# Building a nanobody interface on an AlpA family phage regulatory protein, mutant by mutant

The target is an AlpA family phage regulatory protein from Pseudomonadota, possibly one domain of it.

Target sequence: MQSTQNTRRDDQMLDRKQIAEKLGVKPETFRKCIECRPDFPKPVLRLSRETVRWDEADISRWLSRQKQLAQA

Starting nanobody, numbered straight along the chain: QVQLQESGGGLVQAGGSLRLTCALSERDIRLKSMGWFRQPPGKEREFVASLSAFGSSTHYTDSVKGRFTISRDNAENTLYLQMNSLKTEDTAVYYCAARVLGFGGRSDEYDYWGQGTQVTVSS

A model of the two together, with the target as the first chain:
Amino acid sequence: MQSTQNTRRDDQMLDRKQIAEKLGVKPETFRKCIECRPDFPKPVLRLSRETVRWDEADISRWLSRQKQLAQA
Amino acid sequence: QVQLQESGGGLVQAGGSLRLTCALSERDIRLKSMGWFRQPPGKEREFVASLSAFGSSTHYTDSVKGRFTISRDNAENTLYLQMNSLKTEDTAVYYCAARVLGFGGRSDEYDYWGQGTQVTVSS
């Protein structure tokens, strides 16, 4: 039973389309090439197959880590 | 760290073709969004074309649409710019640039730059 929705505001969560836009790729590319990575953050909310949300801060941290790895 | 090296510049007559190559030192180019910029004589550096991570999207400045094609070879860690129907206005130093993910045409969005290669188009 999903009961944690009320502890997060919608403006702090991202859906697949919003993540794809943030990362500069099409939604299909996000699903096939990025979401599938073992190191990509887990969703914080899953209401259905198509209604999945991630914490914006988790996405930002993951992206920062990829940038840091490229510099190392 | 990411290092970029352009090659393939030179002198070519108007109407001709030239292919620029940008080699990346890193093994996995797929997470990189890549772009070509150019600096014409006496002008500021300007956007030419970009290719997002995984080759997901491309953008071209209006003056090169239909004439230039950006592409890449992930196995060779190489970015290309195929330039056809060249005009004297295409004369510039061409720069390869990269960033981690993202997509855009502003030069300040790109963290890694090559040294540039000269393209001169004669009439």

Every structure here is modelled, and every verdict on binding is a prediction resting on a computed score for that modelled interface, not a measurement.

## CDR2 against the G24–T29 stretch

The first mutant is D28G + S56G, made on the starting nanobody, which is the parent for now. D28, in CDR1, has no steady contact with the target. S56, in CDR2, packs against target V25 and T29, and its side chain hydrogen-bonds to T29 and to the backbone of K26. I'd call D28G + S56G a clear loser for binding the target, as predicted, so the parent stays. The model can't place the mutant with confidence, so there are no new contacts to read. Glycine has no side chain to make S56's hydrogen bonds, which probably matters, though the pair doesn't isolate it.

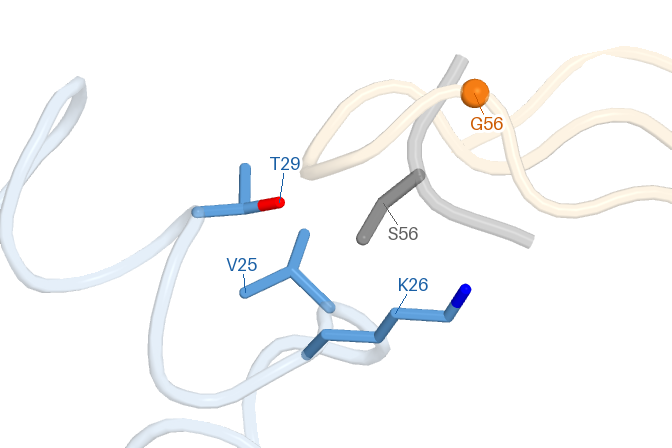
Close-up of S56G laid onto the earlier design's pose, with the old side chain in gray, the new one in orange and target residues V25, K26 and T29 in blue. Each close-up shows one of several predicted models, with close polar atoms joined by dashes; only those that persist from model to model count as bonds in the text.

The next mutant is I29V + S56G. I29 is another CDR1 residue without a steady target contact, and S56 has the same contacts as before. In this model, I29V + S56G renders the binder far less sticky toward the target, and the parent is unchanged. Again there is no trustworthy pose. I29V only trims a side chain that wasn't touching the target, so I'd suspect the lost serine first, but that's an inference.

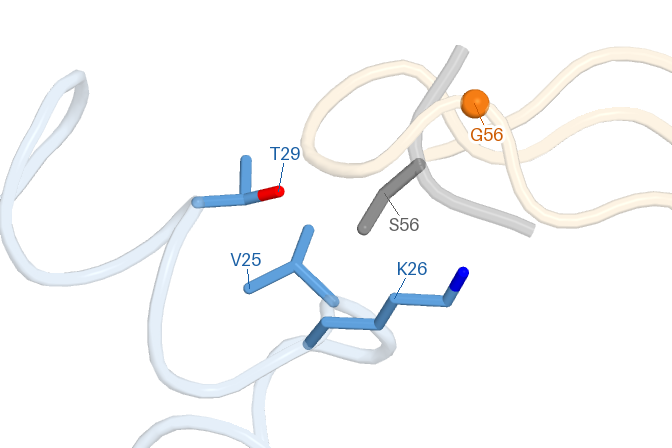
Close-up of S56G laid onto the earlier design's pose, with target residues V25, K26 and T29.

Now S52E + S56D, both in CDR2. The S52 side chain hydrogen-bonds to the backbone of target G24, while S56 holds V25, K26 and T29 as described. It is S52E + S56D that is being evaluated, and the resulting binder is predicted to be a much looser binder of the target than the running best. The parent stays, and the mutant's contacts can't be assigned reliably. Both changes swap a small neutral hydroxyl for a larger, negatively charged group, which may not suit a spot where serine already fits.

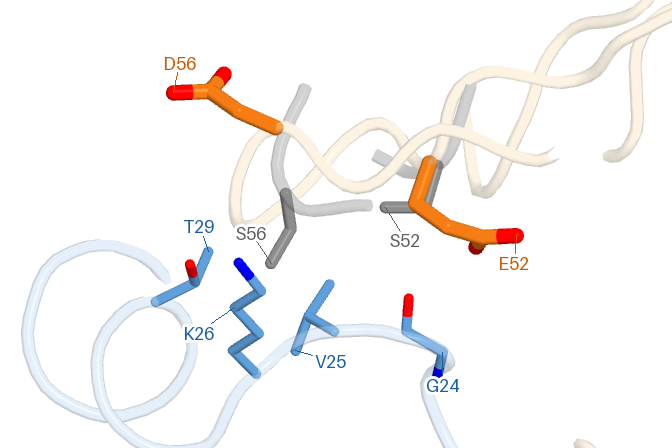
Close-up of S56D and S52E laid onto the earlier design's pose, with target residues G24, V25, K26 and T29.

S56A + Y112S pairs CDR2 with CDR3. S56 is the hydrogen-bonding serine again; Y112 only grazes target K67, A70 and Q71. I'd call S56A + Y112S a loser for binding the target, by a wide predicted margin, and it isn't carried forward. The model settles on no dependable arrangement. Alanine is nearly serine's size but lacks the hydroxyl, so lost hydrogen bonding is a reasonable suspect, with the lost tyrosine ring sharing the blame.

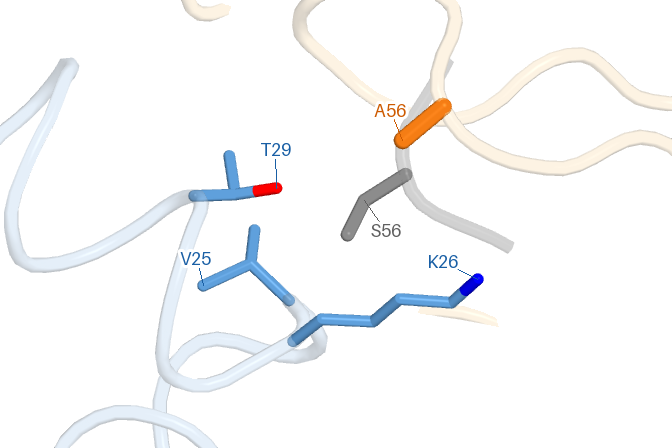
Close-up of S56A, with target residues V25, K26 and T29.

## CDR1 and CDR3 along the C-terminal helix

K32N + Y112V comes next. K32, in CDR1, makes only marginal contact with target A70, and Y112 still brushes K67, A70 and Q71. In this model, K32N + Y112V renders the binder much less sticky toward the target, so the parent holds. The new side chains have no reliable positions. Valine gives up tyrosine's aromatic ring, and that loss of surface may hurt, but K32N could contribute too.

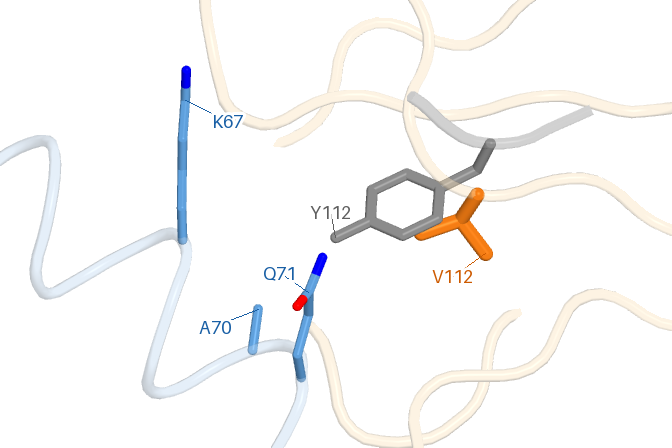
Close-up of Y112V, with target residues K67, A70 and Q71.

R30E + K32L changes two CDR1 residues. R30 has no steady target contact, and K32 has just that slight touch on A70. It is R30E + K32L that is being evaluated, and the resulting binder is predicted to be a tighter binder of the target than the running best. Both changes are carried forward into a new parent. Neither E30 nor L32 gains a steady contact here, so the contacts don't explain the gain. Removing two positive charges near a target surface with basic residues such as R37 and K67 might help, and the two changes can't be separated.

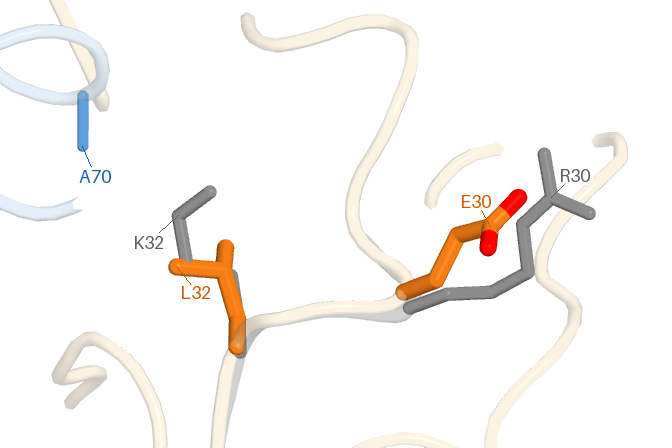
Close-up of K32L and R30E, with target residue A70.

V100M is a single change in CDR3. V100 packs against target Q66 and K67. I'd call V100M a loser for binding the target, predicted to be worse than the parent but not drastically so. The parent stays. M100 still packs on Q66 and K67, so the contact list doesn't account for the drop. One possibility is that methionine's longer, more flexible chain fits less neatly than compact valine.

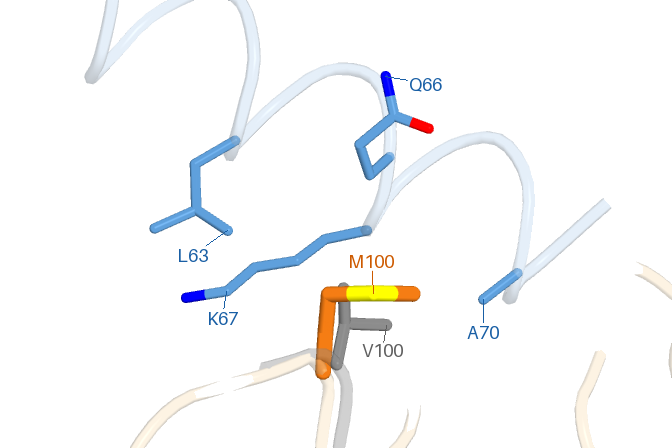
Close-up of V100M, with target residues L63, Q66, K67 and A70.

L31F + S56G joins CDR1 to CDR2. In the current parent, L31 packs against target Q66, and S56 keeps its contacts with V25, K26 and T29. In this model, L31F + S56G renders the binder far less sticky toward the target, and the parent remains. No pose is firm enough to interpret. Losing the S56 hydroxyl is again a plausible cause, but phenylalanine's extra bulk at 31 can't be cleared.

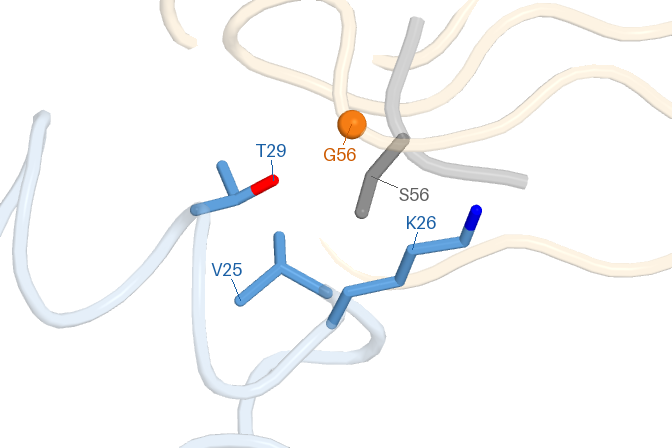
Close-up of S56G, with target residues V25, K26 and T29.

L31F + S52D keeps the first of those changes and moves the second. L31 packs on Q66; the S52 side chain hydrogen-bonds to the G24 backbone. It is L31F + S52D that is being evaluated, and the resulting binder is predicted to be a far looser binder of the target than the running best. Neither change is kept, and the modelled contacts are too uncertain to list. As with S52E, an acid replaces a neutral serine, so charge at 52 may be unwelcome, though L31F is present as well.

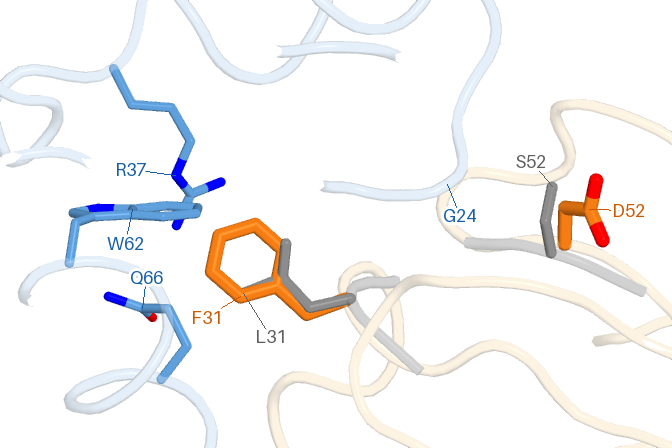
Close-up of L31F and S52D, with target residues G24, R37, W62 and Q66.

L31R + G102R puts two arginines into the binder. L31 packs on Q66, and G102, in CDR3, pairs with target L23 through a backbone-to-backbone hydrogen bond. I'd call L31R + G102R a loser for binding the target, with a large predicted drop, and the parent stands. The mutant has no settled placement. Glycine takes up almost no room, so a long charged side chain at 102 could disturb that close backbone pairing; L31R may add its own cost.

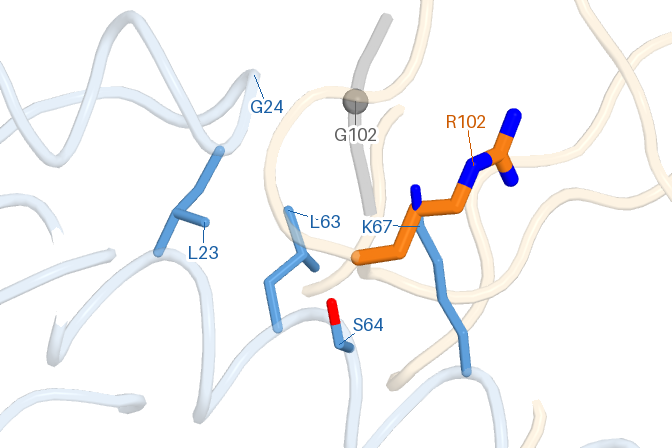
Close-up of G102R laid onto the earlier design's pose, with target residues L23, G24, L63, S64 and K67.

## The hydrophobic patch under F54 and L101

F54V + L101F reshapes two greasy contacts. F54, in CDR2, packs on target T29, C33 and I34. L101, in CDR3, packs on L23, W62 and L63. In this model, F54V + L101F renders the binder less sticky toward the target, a plain loss rather than a collapse, and the parent stays. This time the pose is readable: V54 keeps all three partners, F101 adds I34 to its own, L31 gains R37, and Y112 packs on A70. However, S52 loses its hydrogen bond to the G24 backbone. That loss may outweigh the added packing.

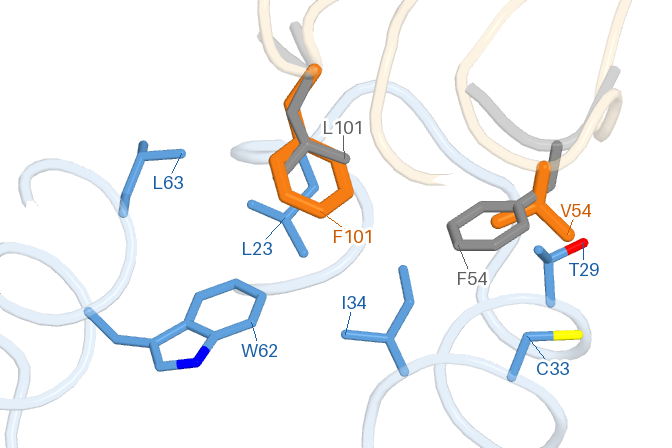
Close-up of L101F and F54V, with target residues L23, T29, C33, I34, W62 and L63.

F54R + S56G alters CDR2 twice. F54 sits on T29, C33 and I34, and S56 has its usual packing and hydrogen bonds. It is F54R + S56G that is being evaluated, and the resulting binder is predicted to be a much looser binder of the target than the running best. The parent is kept, and the mutant's arrangement isn't dependable. Placing a charged arginine where an aromatic ring met largely nonpolar neighbours is a likely problem, but S56G comes along with it.

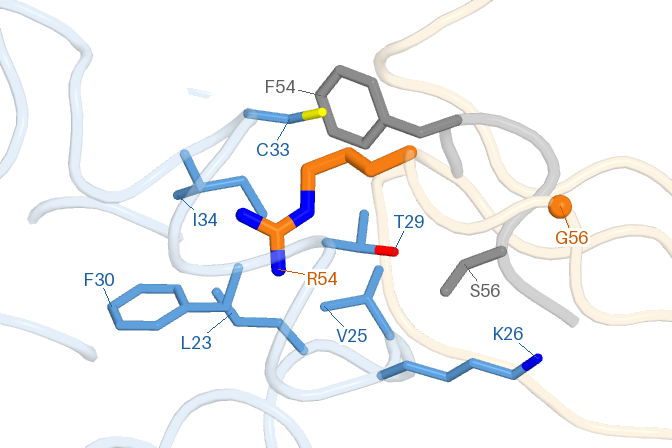
Close-up of F54R and S56G laid onto the earlier design's pose, with target residues L23, V25, K26, T29, F30, C33 and I34.

## The outer part of CDR1

D28G + I29V brings together two changes seen earlier, each then paired with S56G. Neither D28 nor I29 has a steady target contact in the parent. I'd call D28G + I29V a winner for binding the target, at least as predicted, and both changes join the new parent. G28 and V29 still make no steady contact, so nothing at the interface explains the gain; an effect on the loop's shape is possible but not shown. The result does strengthen the suspicion that S56G did the damage in those earlier pairs, although the parent has changed since.

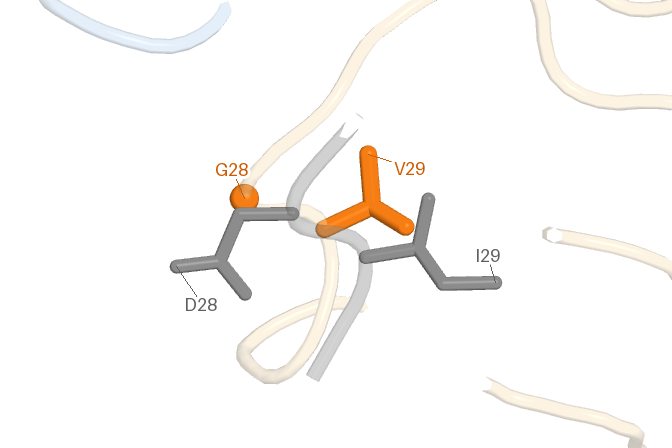
Close-up of D28G and I29V, with no target residue close enough to be drawn.

## CDR3 from V100 to Y112

V100W + Y112D changes both ends of this stretch. V100 packs on Q66 and K67, and Y112 now packs properly on A70. In this model, V100W + Y112D renders the binder far less sticky toward the target, and the parent stays. No reliable contacts emerge. Tryptophan is much bulkier than valine and may not fit the space V100 fills, while aspartate also removes the tyrosine ring, so the blame can't be divided.

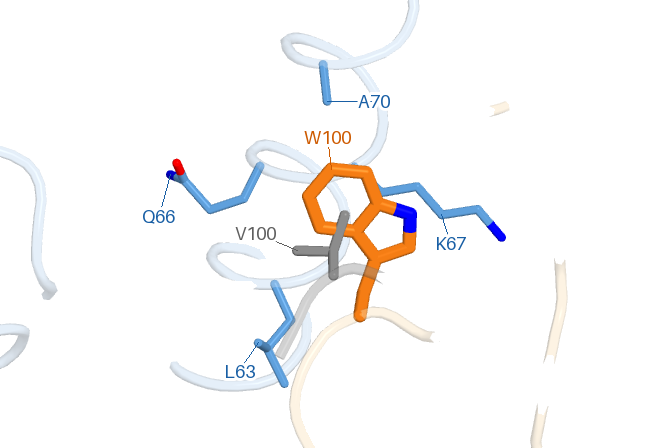
Close-up of V100W, with target residues L63, Q66, K67 and A70.

F103I + Y112L replaces two aromatic residues with aliphatic ones. F103 packs on target G24, and Y112 packs on A70. It is F103I + Y112L that is being evaluated, and the resulting binder is predicted to be a much looser binder of the target than the running best. The changes are dropped, and the model offers no firm pose. Both positions stay hydrophobic, so greasiness alone is apparently not enough; the flat rings may matter at one or both.

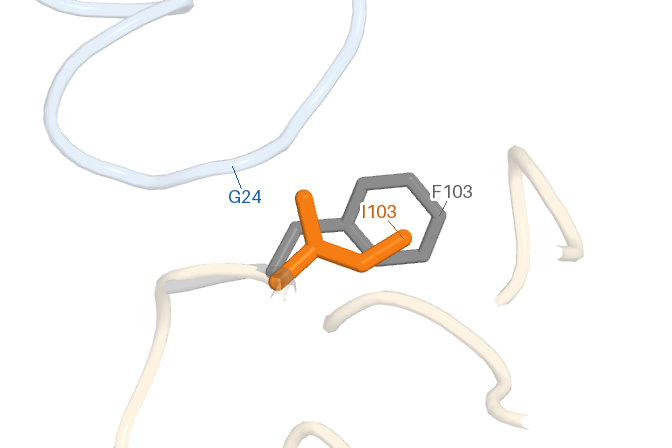
Close-up of F103I laid onto the earlier design's pose, with target residue G24.

G102F stands alone. G102 makes the backbone-to-backbone hydrogen bond with L23. I'd call G102F a loser for binding the target, and the predicted loss is large. The parent is unchanged, and the mutant can't be placed confidently. With no partner change to blame, the likely reason is size: a big ring has to find room where glycine had no side chain at all.

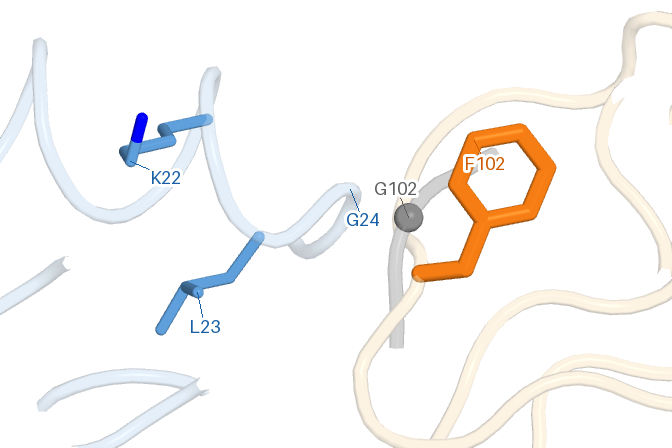
Close-up of G102F laid onto the earlier design's pose, with target residues K22, L23 and G24.

## The CDR2 rim

A53F is another single change. A53 comes only marginally close to target V25 and T29. In this model, A53F renders the binder far less sticky toward the target, and the parent stays. The new ring's contacts can't be trusted. Bulk is again the probable trouble, since A53 sits between S52 and F54, which both hold the target.

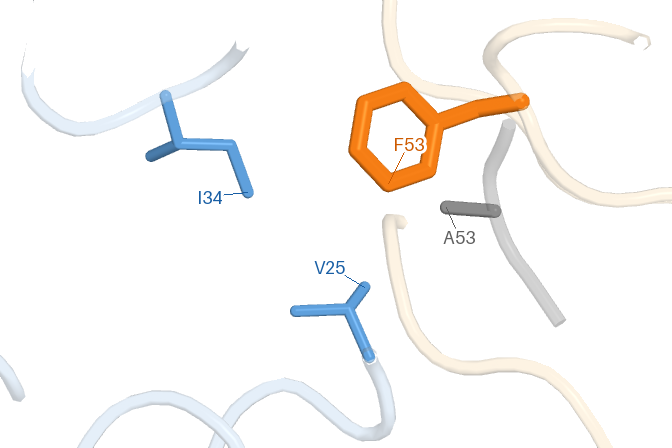
Close-up of A53F, with target residues V25 and I34.

S57R is the next single change. S57 does little more than skim target K26. It is S57R that is being evaluated, and the resulting binder is predicted to be a tighter binder of the target than the running best. The change is carried forward. R57 forms a salt bridge with target E21 and packs on V25, so opposite charges meeting, plus some added packing, offer a sensible explanation.

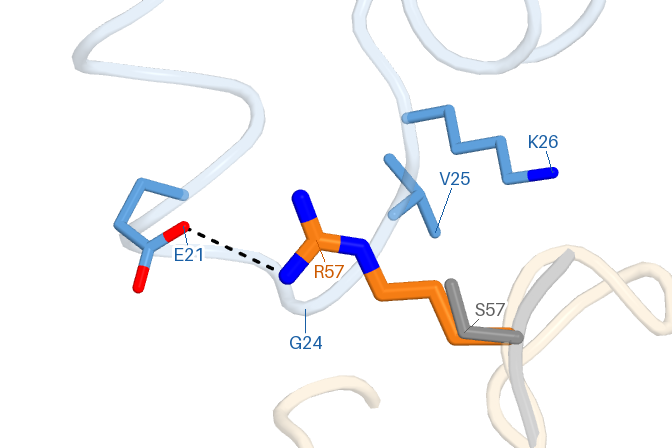
Close-up of S57R, with target residues E21, G24, V25 and K26.

That mutant is the overall best. It carries D28G, I29V, R30E, K32L and S57R, and is predicted to bind far better than the starting nanobody.

Final nanobody: QVQLQESGGGLVQAGGSLRLTCALSERGVELLSMGWFRQPPGKEREFVASLSAFGSRTHYTDSVKGRFTISRDNAENTLYLQMNSLKTEDTAVYYCAARVLGFGGRSDEYDYWGQGTQVTVSS

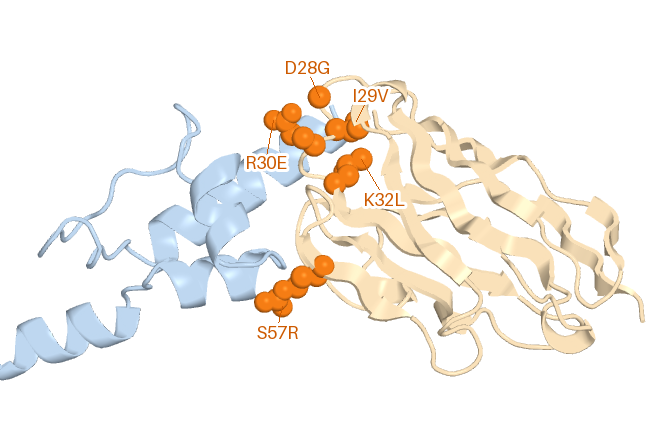
The whole final complex, with the target in pale blue, the binder in pale orange and the side chains that differ from the start as orange spheres.

## What this target wants from a binder

The predictions favor a hydrophobic centre with small, precise polar contacts around it. F54 covers target T29, C33 and I34, while L101 covers L23, W62 and L63. An aromatic at 54 and leucine at 101 look best among the options tried, though both were only changed in pairs.

Small residues matter beside that centre. G102 should stay glycine: phenylalanine fails there on its own, and arginine fails in a pair. A53 should stay small too. V100 seems to want a compact side chain, since methionine alone is predicted to weaken binding.

At S52 and S56, the predictions favor serine's small, neutral hydroxyl. Acids at either position, and glycine or alanine at 56, all appear in failed mutants, but always with a second change. Y112 and F103 likewise look best left aromatic, with the same doubt.

Charge pays where it meets its opposite. R57 reaches E21, the clearest single gain, and in the final model E30 forms a salt bridge with R37, a contact absent when R30E first came in. The benefit of D28G + I29V remains unexplained. What the predictions advise against is bulk at 53 or 102, acids at 52 or 56, and arginine in place of F54.